# Reviewing a minibinder against a DUF1850 protein

The starting design is an 82-residue helical minibinder directed at a DUF1850 domain-containing protein from Bacillaceae. All structures and binding changes here are computational predictions, not measurements.

Target sequence: MQIYLPYNDTVFWEEKIQPHDTFYHEYLHSVELSPVREYFTVDEEFRMIATESWTKSFGAGLPYETKDHFEIVDGFFVIQDHRELEYLNILPSHLYPHSFYFGEESIDLSGELSGERIRIQVVHHE

Starting binder: QSLNRRRRRILFGIWFHLRRKARRKGKDFDKLFDKAEEFEELFMDPDFSVEKLKEFVKNNKDLFKYASPEQMDKLKEILKEQ

Modelled complex:
Amino acid sequence: MQIYLPYNDTVFWEEKIQPHDTFYHEYLHSVELSPVREYFTVDEEFRMIATESWTKSFGAGLPYETKDHFEIVDGFFVIQDHRELEYLNILPSHLYPHSFYFGEESIDLSGELSGERIRIQVVHHE
Amino acid sequence: QSLNRRRRRILFGIWFHLRRKARRKGKDFDKLFDKAEEFEELFMDPDFSVEKLKEFVKNNKDLFKYASPEQMDKLKEILKEQ
Repeated sequence: MQIYLPYNDTVFWEEKIQPHDTFYHEYLHSVELSPVREYFTVDEEFRMIATESWTKSFGAGLPYETKDHFEIVDGFFVIQDHRELEYLNILPSHLYPHSFYFGEESIDLSGELSGERIRIQVVHHE
Repeated sequence: QSLNRRRRRILFGIWFHLRRKARRKGKDFDKLFDKAEEFEELFMDPDFSVEKLKEFVKNNKDLFKYASPEQMDKLKEILKEQ
């Protein structure tokens, strides 16, 4: 799995990933100043799957579509999702924290890559 | 101002929803992601104006078609305010 900079054609970070491994990123809600997390897994075909989003708020009023697919855990709204991605697009803020987590690895995206368009992607290496 | 903060909370909720919709796959969704990030930059800019928001929505209908009816109603109310 890579953190890739598509506009610079650069691999910033890379680690081996296995089916059923999970990763997440966390950023600060720029209006509420509260954490937002998004969780992902990799399936048996090495496809990236969005699983959960954790937020203290998603703005005024929850949409009706979220009431059927969310829980409240430790004051977070937890939204279930099972959506395949080819890659995850991120644009880290220069003003607010944004971090990436995989196993024991942690990366300060806003400290290292602020203003850089990045992709988190699973690639085949030889 | 407090009104600007209330507007930003509504716009952030719309942005969060639109960005999640734009995280499908393919080149068209990369473009929608970029438009969603431009939307956040717009409402977080100290030089925000309702006229800039109106122009953005008009020029990016392909993005806002993914907004819920409730979100579009809230957006339309913001566009009427001074």

The binder sits mainly on its first two helices. In helix 1, Phe12 and Phe16 rest against target His29, Val31, Val36 and Phe58, while Arg9, Arg19 and Arg20 pair with target Glu32, Glu38 and Asp81. Helix 2 lays Phe33 against target Asn89, Ile90 and Arg117, and helix 5 reaches target Ala60.

Every mutation is in the binder. Each variant is built on and compared with the current lead, the best design so far.

## 1. Phe12 to Tyr

The modeled complex suggests that Phe12 to Tyr loosens binding. In helix 1, Phe12 lies against target His29 and Val31, but the variant cannot be placed reliably. The added hydroxyl may be hard to accommodate in this partly nonpolar spot.

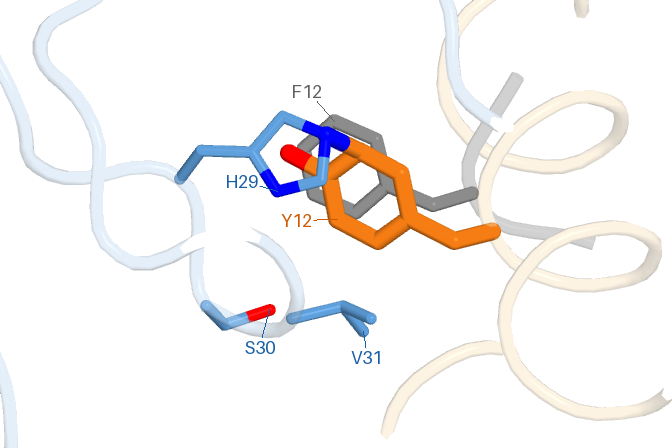
Phe12 to Tyr near target His29, Ser30 and Val31, with the old side chain gray, the new one orange and target residues blue. Dashes in these pictures mark polar contacts in a single prediction; only those that persist from model to model count as bonds in the text.

## 2. Glu40 to Arg, Leu42 to Phe

With Glu40 to Arg and Leu42 to Phe, both in helix 2, predicted affinity improves. Position 40 trades a hydrogen bond to target Ser30 for a glancing contact with target Leu91, and neither residue at 42 holds the target steadily. Binder Phe16 also loses target Val36, so the contacts do not explain the gain. This becomes the current lead.

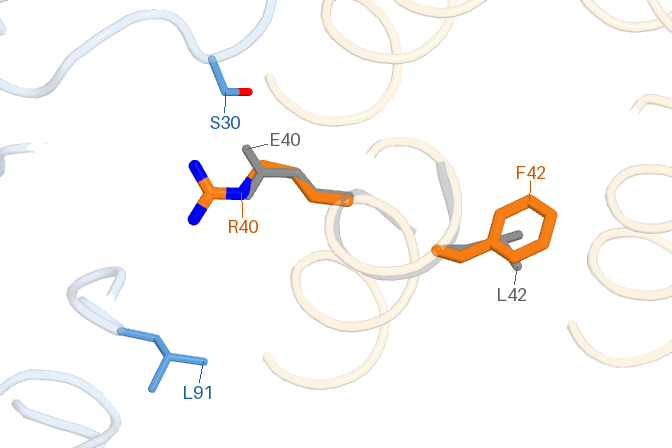
Glu40 to Arg and Leu42 to Phe, with target Ser30 and Leu91.

## 3. Arg20 to Ile, Phe33 to Tyr

Think of Arg20 to Ile with Phe33 to Tyr as a large downgrade to predicted binding. No dependable pose emerges. Isoleucine cannot replace the salt bridge from helix 1 to target Asp81, and tyrosine adds a polar group where helix 2 meets target Asn89, Ile90, Leu91 and Arg117. Either could be responsible.

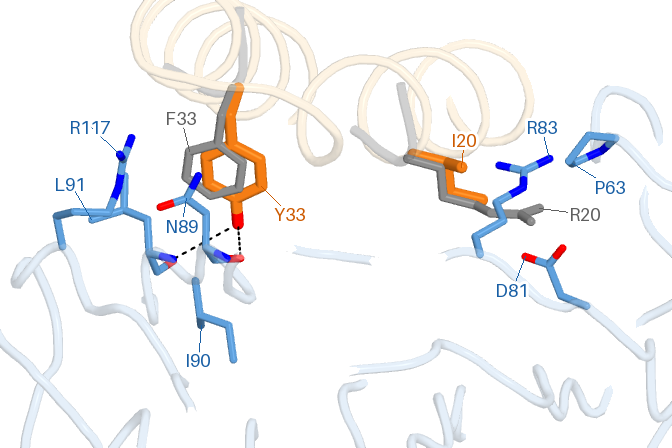
Arg20 to Ile and Phe33 to Tyr, with target Asp81, Arg83, Ile90, Leu91 and Arg117.

## 4. Trp15 to Tyr

Our model suggests that Trp15 to Tyr greatly hinders recognition of the target. Trp15, in helix 1, leans on target Tyr27. Tyrosine is also aromatic, but the variant's placement is uncertain, leaving the cause unclear.

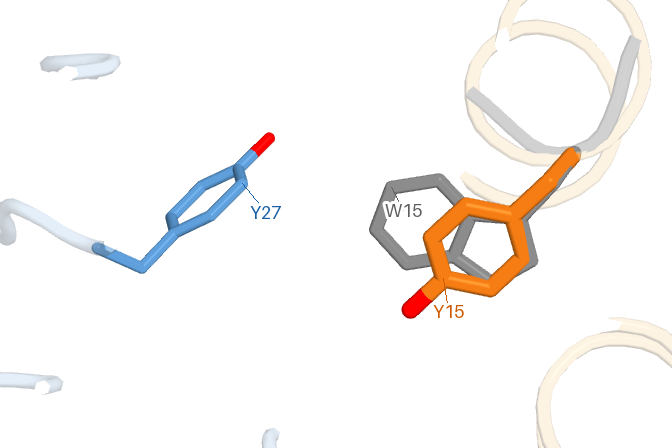
Trp15 to Tyr beside target Tyr27, with the variant overlaid on the earlier pose.

## 5. Arg20 to Lys

Changing Arg20 to Lys sharply decreases predicted affinity. The lead's salt bridge to target Asp81 gives way to an unresolved binding mode. Lysine keeps the charge, so arginine's longer reach and broader hydrogen-bonding group probably matter.

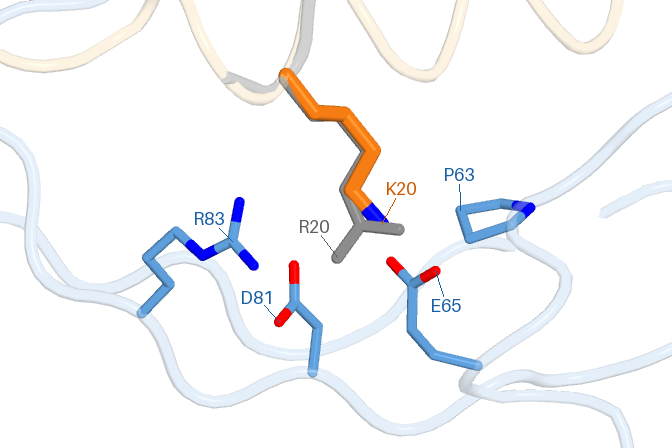
Arg20 to Lys near target Glu65, Asp81 and Arg83, with the variant overlaid on the earlier pose.

## 6. Glu37 to Ser, Glu41 to Pro, Glu70 to Leu, Lys74 to Leu

The modeled complex suggests that Glu37 to Ser, Glu41 to Pro, Glu70 to Leu and Lys74 to Leu together loosen binding greatly. In the lead's helix 2, Glu37 contacts target Leu91 and Glu41 grazes it. In helix 5, Glu70 meets target Tyr64, while Lys74 has no lasting partner. The variant has no trustworthy pose. Proline could disrupt helix 2, but its effect is not isolated.

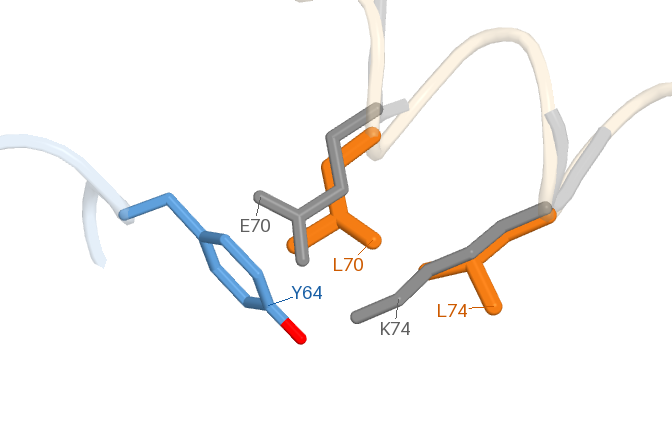
Glu70 to Leu and Lys74 to Leu near target Tyr64, with the variant overlaid on the earlier pose.

## 7. Met44 to Phe

For the Met44 to Phe variant, predicted affinity declines steeply. Met44, in helix 2, fits against target loop residues Ser30 and Val31. The variant cannot be positioned with confidence, perhaps because a rigid ring fits less easily than a flexible chain.

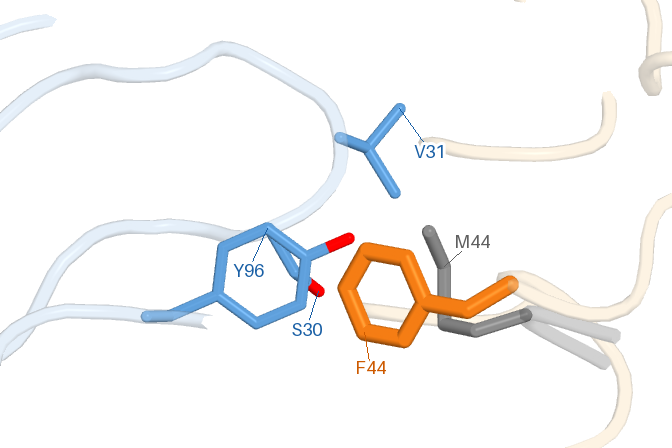
Met44 to Phe near target Ser30, Val31 and Tyr96, with the variant overlaid on the earlier pose.

## 8. Arg23 to Leu, Met44 to Glu

Think of Arg23 to Leu with Met44 to Glu as an upgrade to predicted binding. In the loop after helix 1, position 23 gives up a salt bridge to target Glu38, shifts its packing from target Leu85 to Leu88, and gains a backbone hydrogen bond to target Arg83. Glu44 hydrogen-bonds to target Ser30 and lies against target Tyr96.

Elsewhere, binder Lys25 pairs with target Glu84, while binder Arg19 loses its hydrogen bond to target Tyr27. Both new side chains seem suited to their neighbors, though neither can be credited alone. The pair is carried forward.

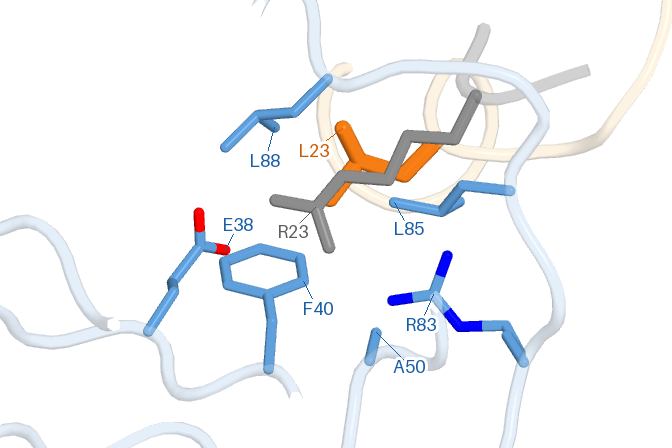
Arg23 to Leu among target Glu38, Phe40, Arg83, Leu85 and Leu88.

## 9. Arg24 to Met, Phe33 to Arg

Our model suggests that Arg24 to Met with Phe33 to Arg severely hinders recognition. Arg24, in the loop, only brushes target Arg83 and Glu84, whereas Phe33 is well seated. No reliable pose is found. Putting a positive charge beside target Ile90, Leu91 and Arg117 is the likelier, though unproven, cause.

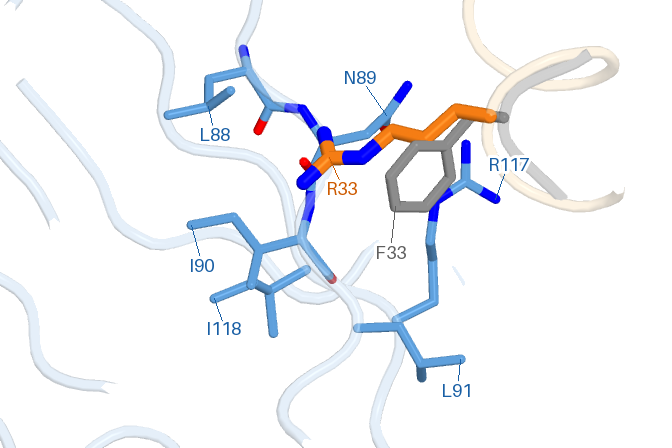
Phe33 to Arg near target Ile90, Leu91 and Arg117, with the variant overlaid on the earlier pose.

## 10. Phe33 to Met

With Phe33 to Met, predicted affinity falls far below the current lead's. Methionine loses the packing against target Asn89, Ile90, Leu91 and Arg117 and only skims target Leu88. Salt bridges from binder Lys25 to target Glu84 and binder Asp30 to target Arg117 also go. Hydrophobicity alone seems insufficient without the ring's flat shape.

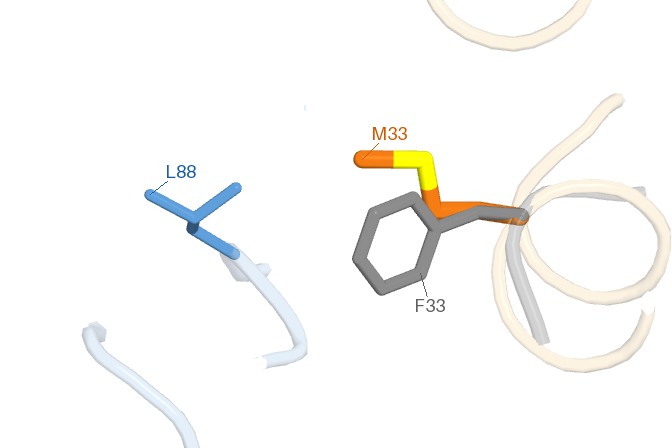
Phe33 to Met near target Leu88, with the old binder overlaid on the new pose.

## 11. Trp15 to Tyr

The modeled complex suggests that Trp15 to Tyr, made on the current lead, tightens binding. Tyr15 keeps the contact with target Tyr27. Binder Phe12 now reaches that ring too, and binder Phe16 gains target Ser53 and Ile79, although binder Arg5 and Asp30 lose salt bridges.

The smaller ring may let helix 1 settle more closely. The same mutation fared badly before Leu23 and Glu44 were present, so any benefit appears to depend on context. Tyr15 is kept.

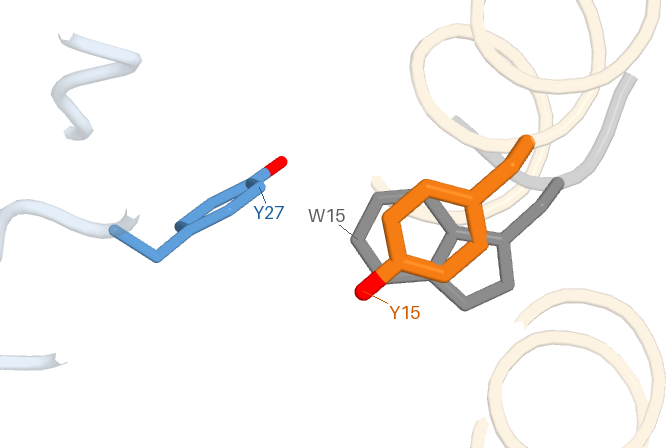
Trp15 to Tyr beside target Tyr27.

## 12. Lys74 to Ala

For the Lys74 to Ala variant, predicted affinity declines. Lys74 extends from helix 5 to target Ala60, and alanine makes no consistent contact. Losing that packing may account for the drop.

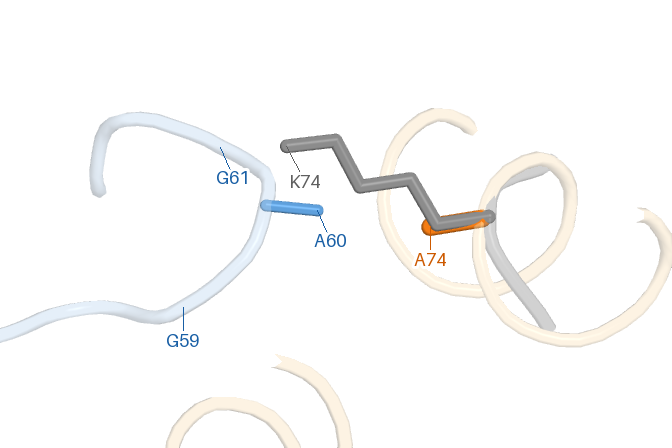
Lys74 to Ala near target Gly59, Ala60 and Gly61.

## 13. Gln1 to Glu, Ala22 to Ser, Asp28 to Glu, Lys74 to Ala

Think of Gln1 to Glu, Ala22 to Ser, Asp28 to Glu and Lys74 to Ala as a joint upgrade to predicted binding. Positions 1 (N-terminus), 22 (helix 1) and 28 (helix 2) have no stable target contact before or after, and Ala74 only grazes target Ala60. Since Ala74 alone was unfavorable, the others apparently offset it, though the contacts do not show how. All four enter the current lead.

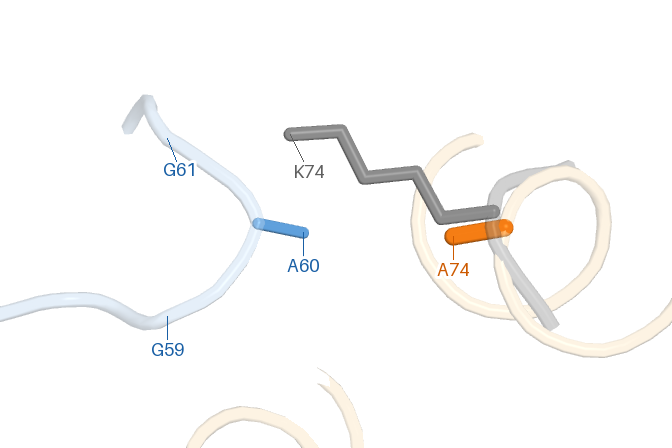
Lys74 to Ala beside target Gly59, Ala60 and Gly61.

## 14. His17 to Tyr, Lys31 to Tyr, Lys35 to Asp, Phe56 to Tyr

Our model suggests that combining His17 to Tyr, Lys31 to Tyr, Lys35 to Asp and Phe56 to Tyr strongly hinders recognition. Only His17, in helix 1, has a steady partner in the lead, target Tyr64. Positions 31 and 35 lie in helix 2, and 56 in helix 3. The variant's pose is unresolved, so crowding at 17 cannot be separated from effects on the binder's fold.

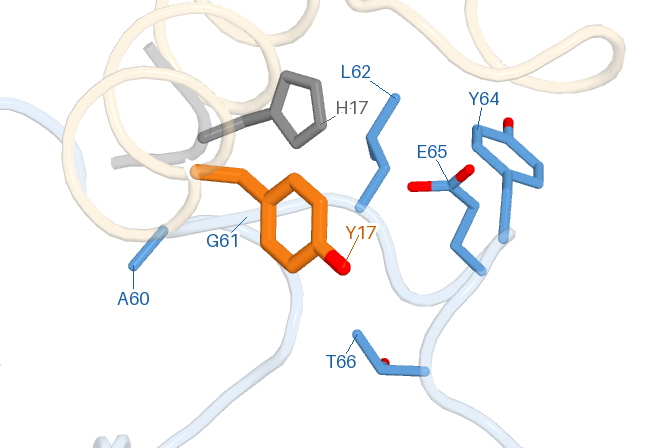
His17 to Tyr near target Ala60, Leu62, Tyr64 and Glu65.

## 15. Ile14 to Val, Arg20 to Gly

With Ile14 to Val and Arg20 to Gly in helix 1, predicted affinity decreases greatly. Position 14 loses only a marginal contact with target Tyr64. Position 20 loses salt bridges to target Asp68 and Asp81 and packing against target Ser53 and Ile79, keeping just its backbone bond to target Arg83. Binder Tyr15 and Phe16 also shed contacts. Removing arginine, and inserting a glycine that favors helices poorly, is the probable cause.

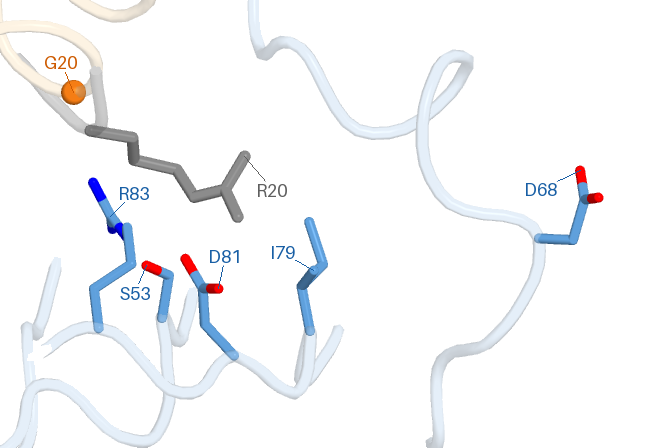
Arg20 to Gly among target Ser53, Asp68, Ile79, Asp81 and Arg83.

## 16. Arg5 to Trp

The modeled complex suggests that Arg5 to Trp loosens binding. Both side chains, early in helix 1, rest on target Val31. Binder Arg8 even gains that contact, and binder Arg9 gains a hydrogen bond to target Ser57. The contacts leave the decline unexplained, although losing positive charge near target Glu32 might contribute.

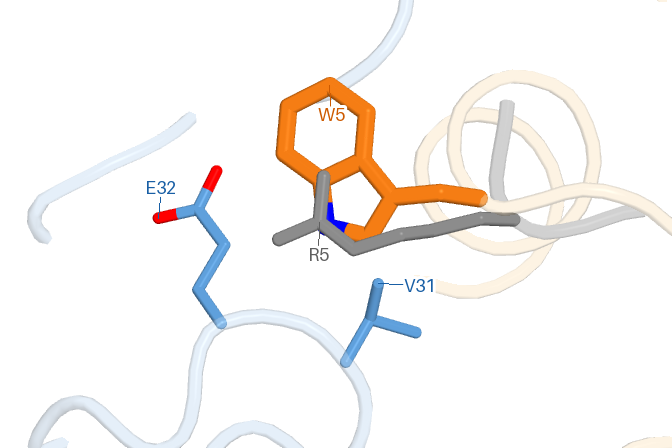
Arg5 to Trp beside target Val31 and Glu32.

## 17. Phe12 to Asn, His17 to Leu

For the variant with Phe12 to Asn and His17 to Leu, predicted affinity declines sharply. Asn12 hydrogen-bonds to target His29 and touches target Val31, but abandons target Tyr27, Ser30 and Val36. Position 17 moves from target Tyr64 to Pro63. Binder Tyr15 and Phe16 also lose packing partners, suggesting that helix 1 shifts. The new hydrogen bond apparently cannot offset these combined losses.

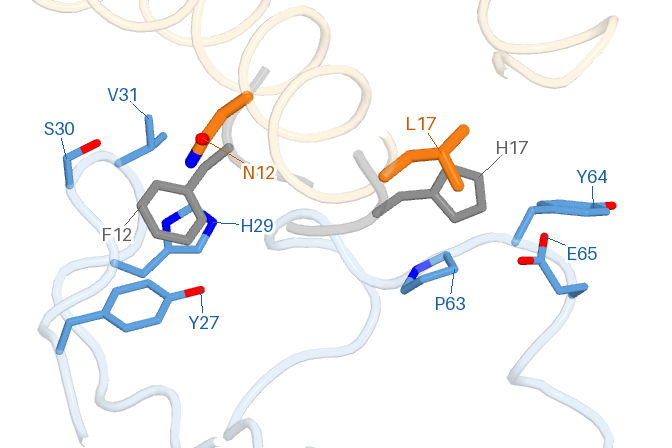
Phe12 to Asn and His17 to Leu, with target Tyr27, His29, Val31, Pro63 and Tyr64.

## 18. Arg20 to Lys, Glu44 to Gln

Think of Arg20 to Lys with Glu44 to Gln as a downgrade to predicted binding. Lys20 keeps the salt bridge to target Asp81 and hydrogen-bonds to target Ser53, but misses target Asp68 and Ile79. Gln44 preserves the contacts with target Ser30 and Tyr96, while binder Phe12 loses target Ser30. Given the earlier lysine result, position 20 is the likelier cause.

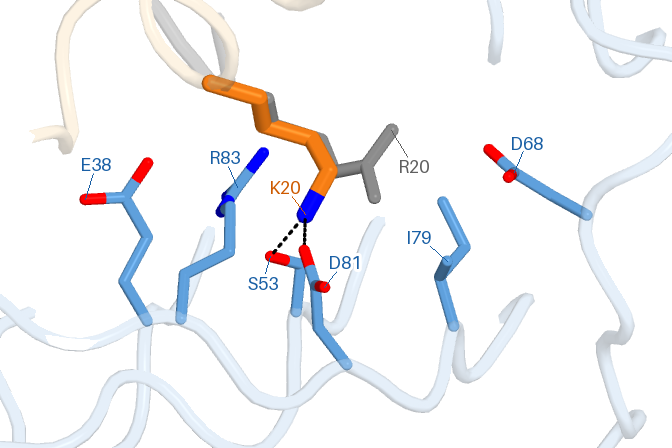
Arg20 to Lys among target Ser53, Asp68, Ile79, Asp81 and Arg83.

## 19. Arg40 to Ser, Gln71 to Leu

Our model suggests that Arg40 to Ser with Gln71 to Leu greatly hinders recognition. Arg40 hydrogen-bonds to the backbone of target Leu91, and Gln71, in helix 5, lies against target Tyr64. Neither replacement holds a contact, serine probably being too short. Binder Arg8 and Phe43 gain target Val31, but binder Phe12 loses packing and Glu44 loses its hydrogen bond. The two mutations' shares are unknown.

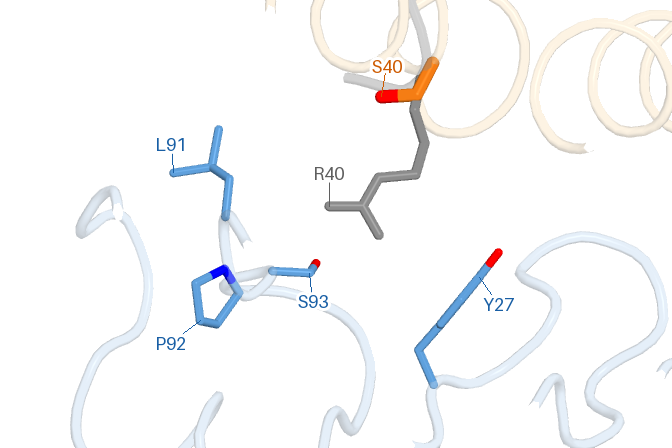
Arg40 to Ser near target Tyr27, Leu91, Pro92 and Ser93.

## The resulting design

Variant 13 is the best overall, with a confidently modeled interface and far better predicted binding than the start. It carries Gln1 to Glu, Trp15 to Tyr, Ala22 to Ser, Arg23 to Leu, Asp28 to Glu, Glu40 to Arg, Leu42 to Phe, Met44 to Glu and Lys74 to Ala.

Final binder: ESLNRRRRRILFGIYFHLRRKSLRKGKEFDKLFDKAEEFREFFEDPDFSVEKLKEFVKNNKDLFKYASPEQMDALKEILKEQ

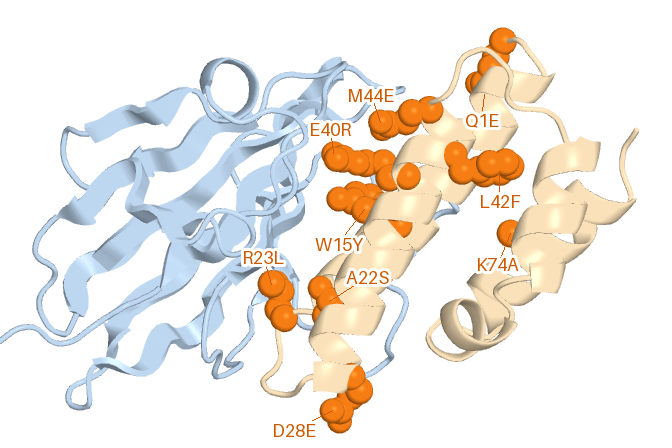
The final complex, with the target pale blue, the binder pale orange and side chains that differ from the start as orange spheres.

## What this target wants

The predictions favor an aromatic face on helix 1: Phe12 and Tyr15 around target Tyr27, and Phe16 against target Val36, Phe58 and Ile79, though position 16 was never varied. Beside these, they favor arginine at 20, reaching target Asp68 and Asp81. Binder Arg9 and Arg19, also unvaried, pair with target Glu32 and Glu38.

On helix 2, they favor phenylalanine at 33 against target Ile90, Leu91 and Arg117. Support is less direct for nonpolar Leu23 near target Phe40 and Leu85, a long hydrogen-bond donor at 40, and a flexible polar residue at 44 beside target Ser30, since these were introduced alongside other mutations.

The predictions disfavor polar replacements at 12, bulky rings at 5 and 44, and even conservative changes at 20 and 33. Positions 15 and 74 appear to depend on the rest of the sequence, so mutations there are best reassessed on each new lead.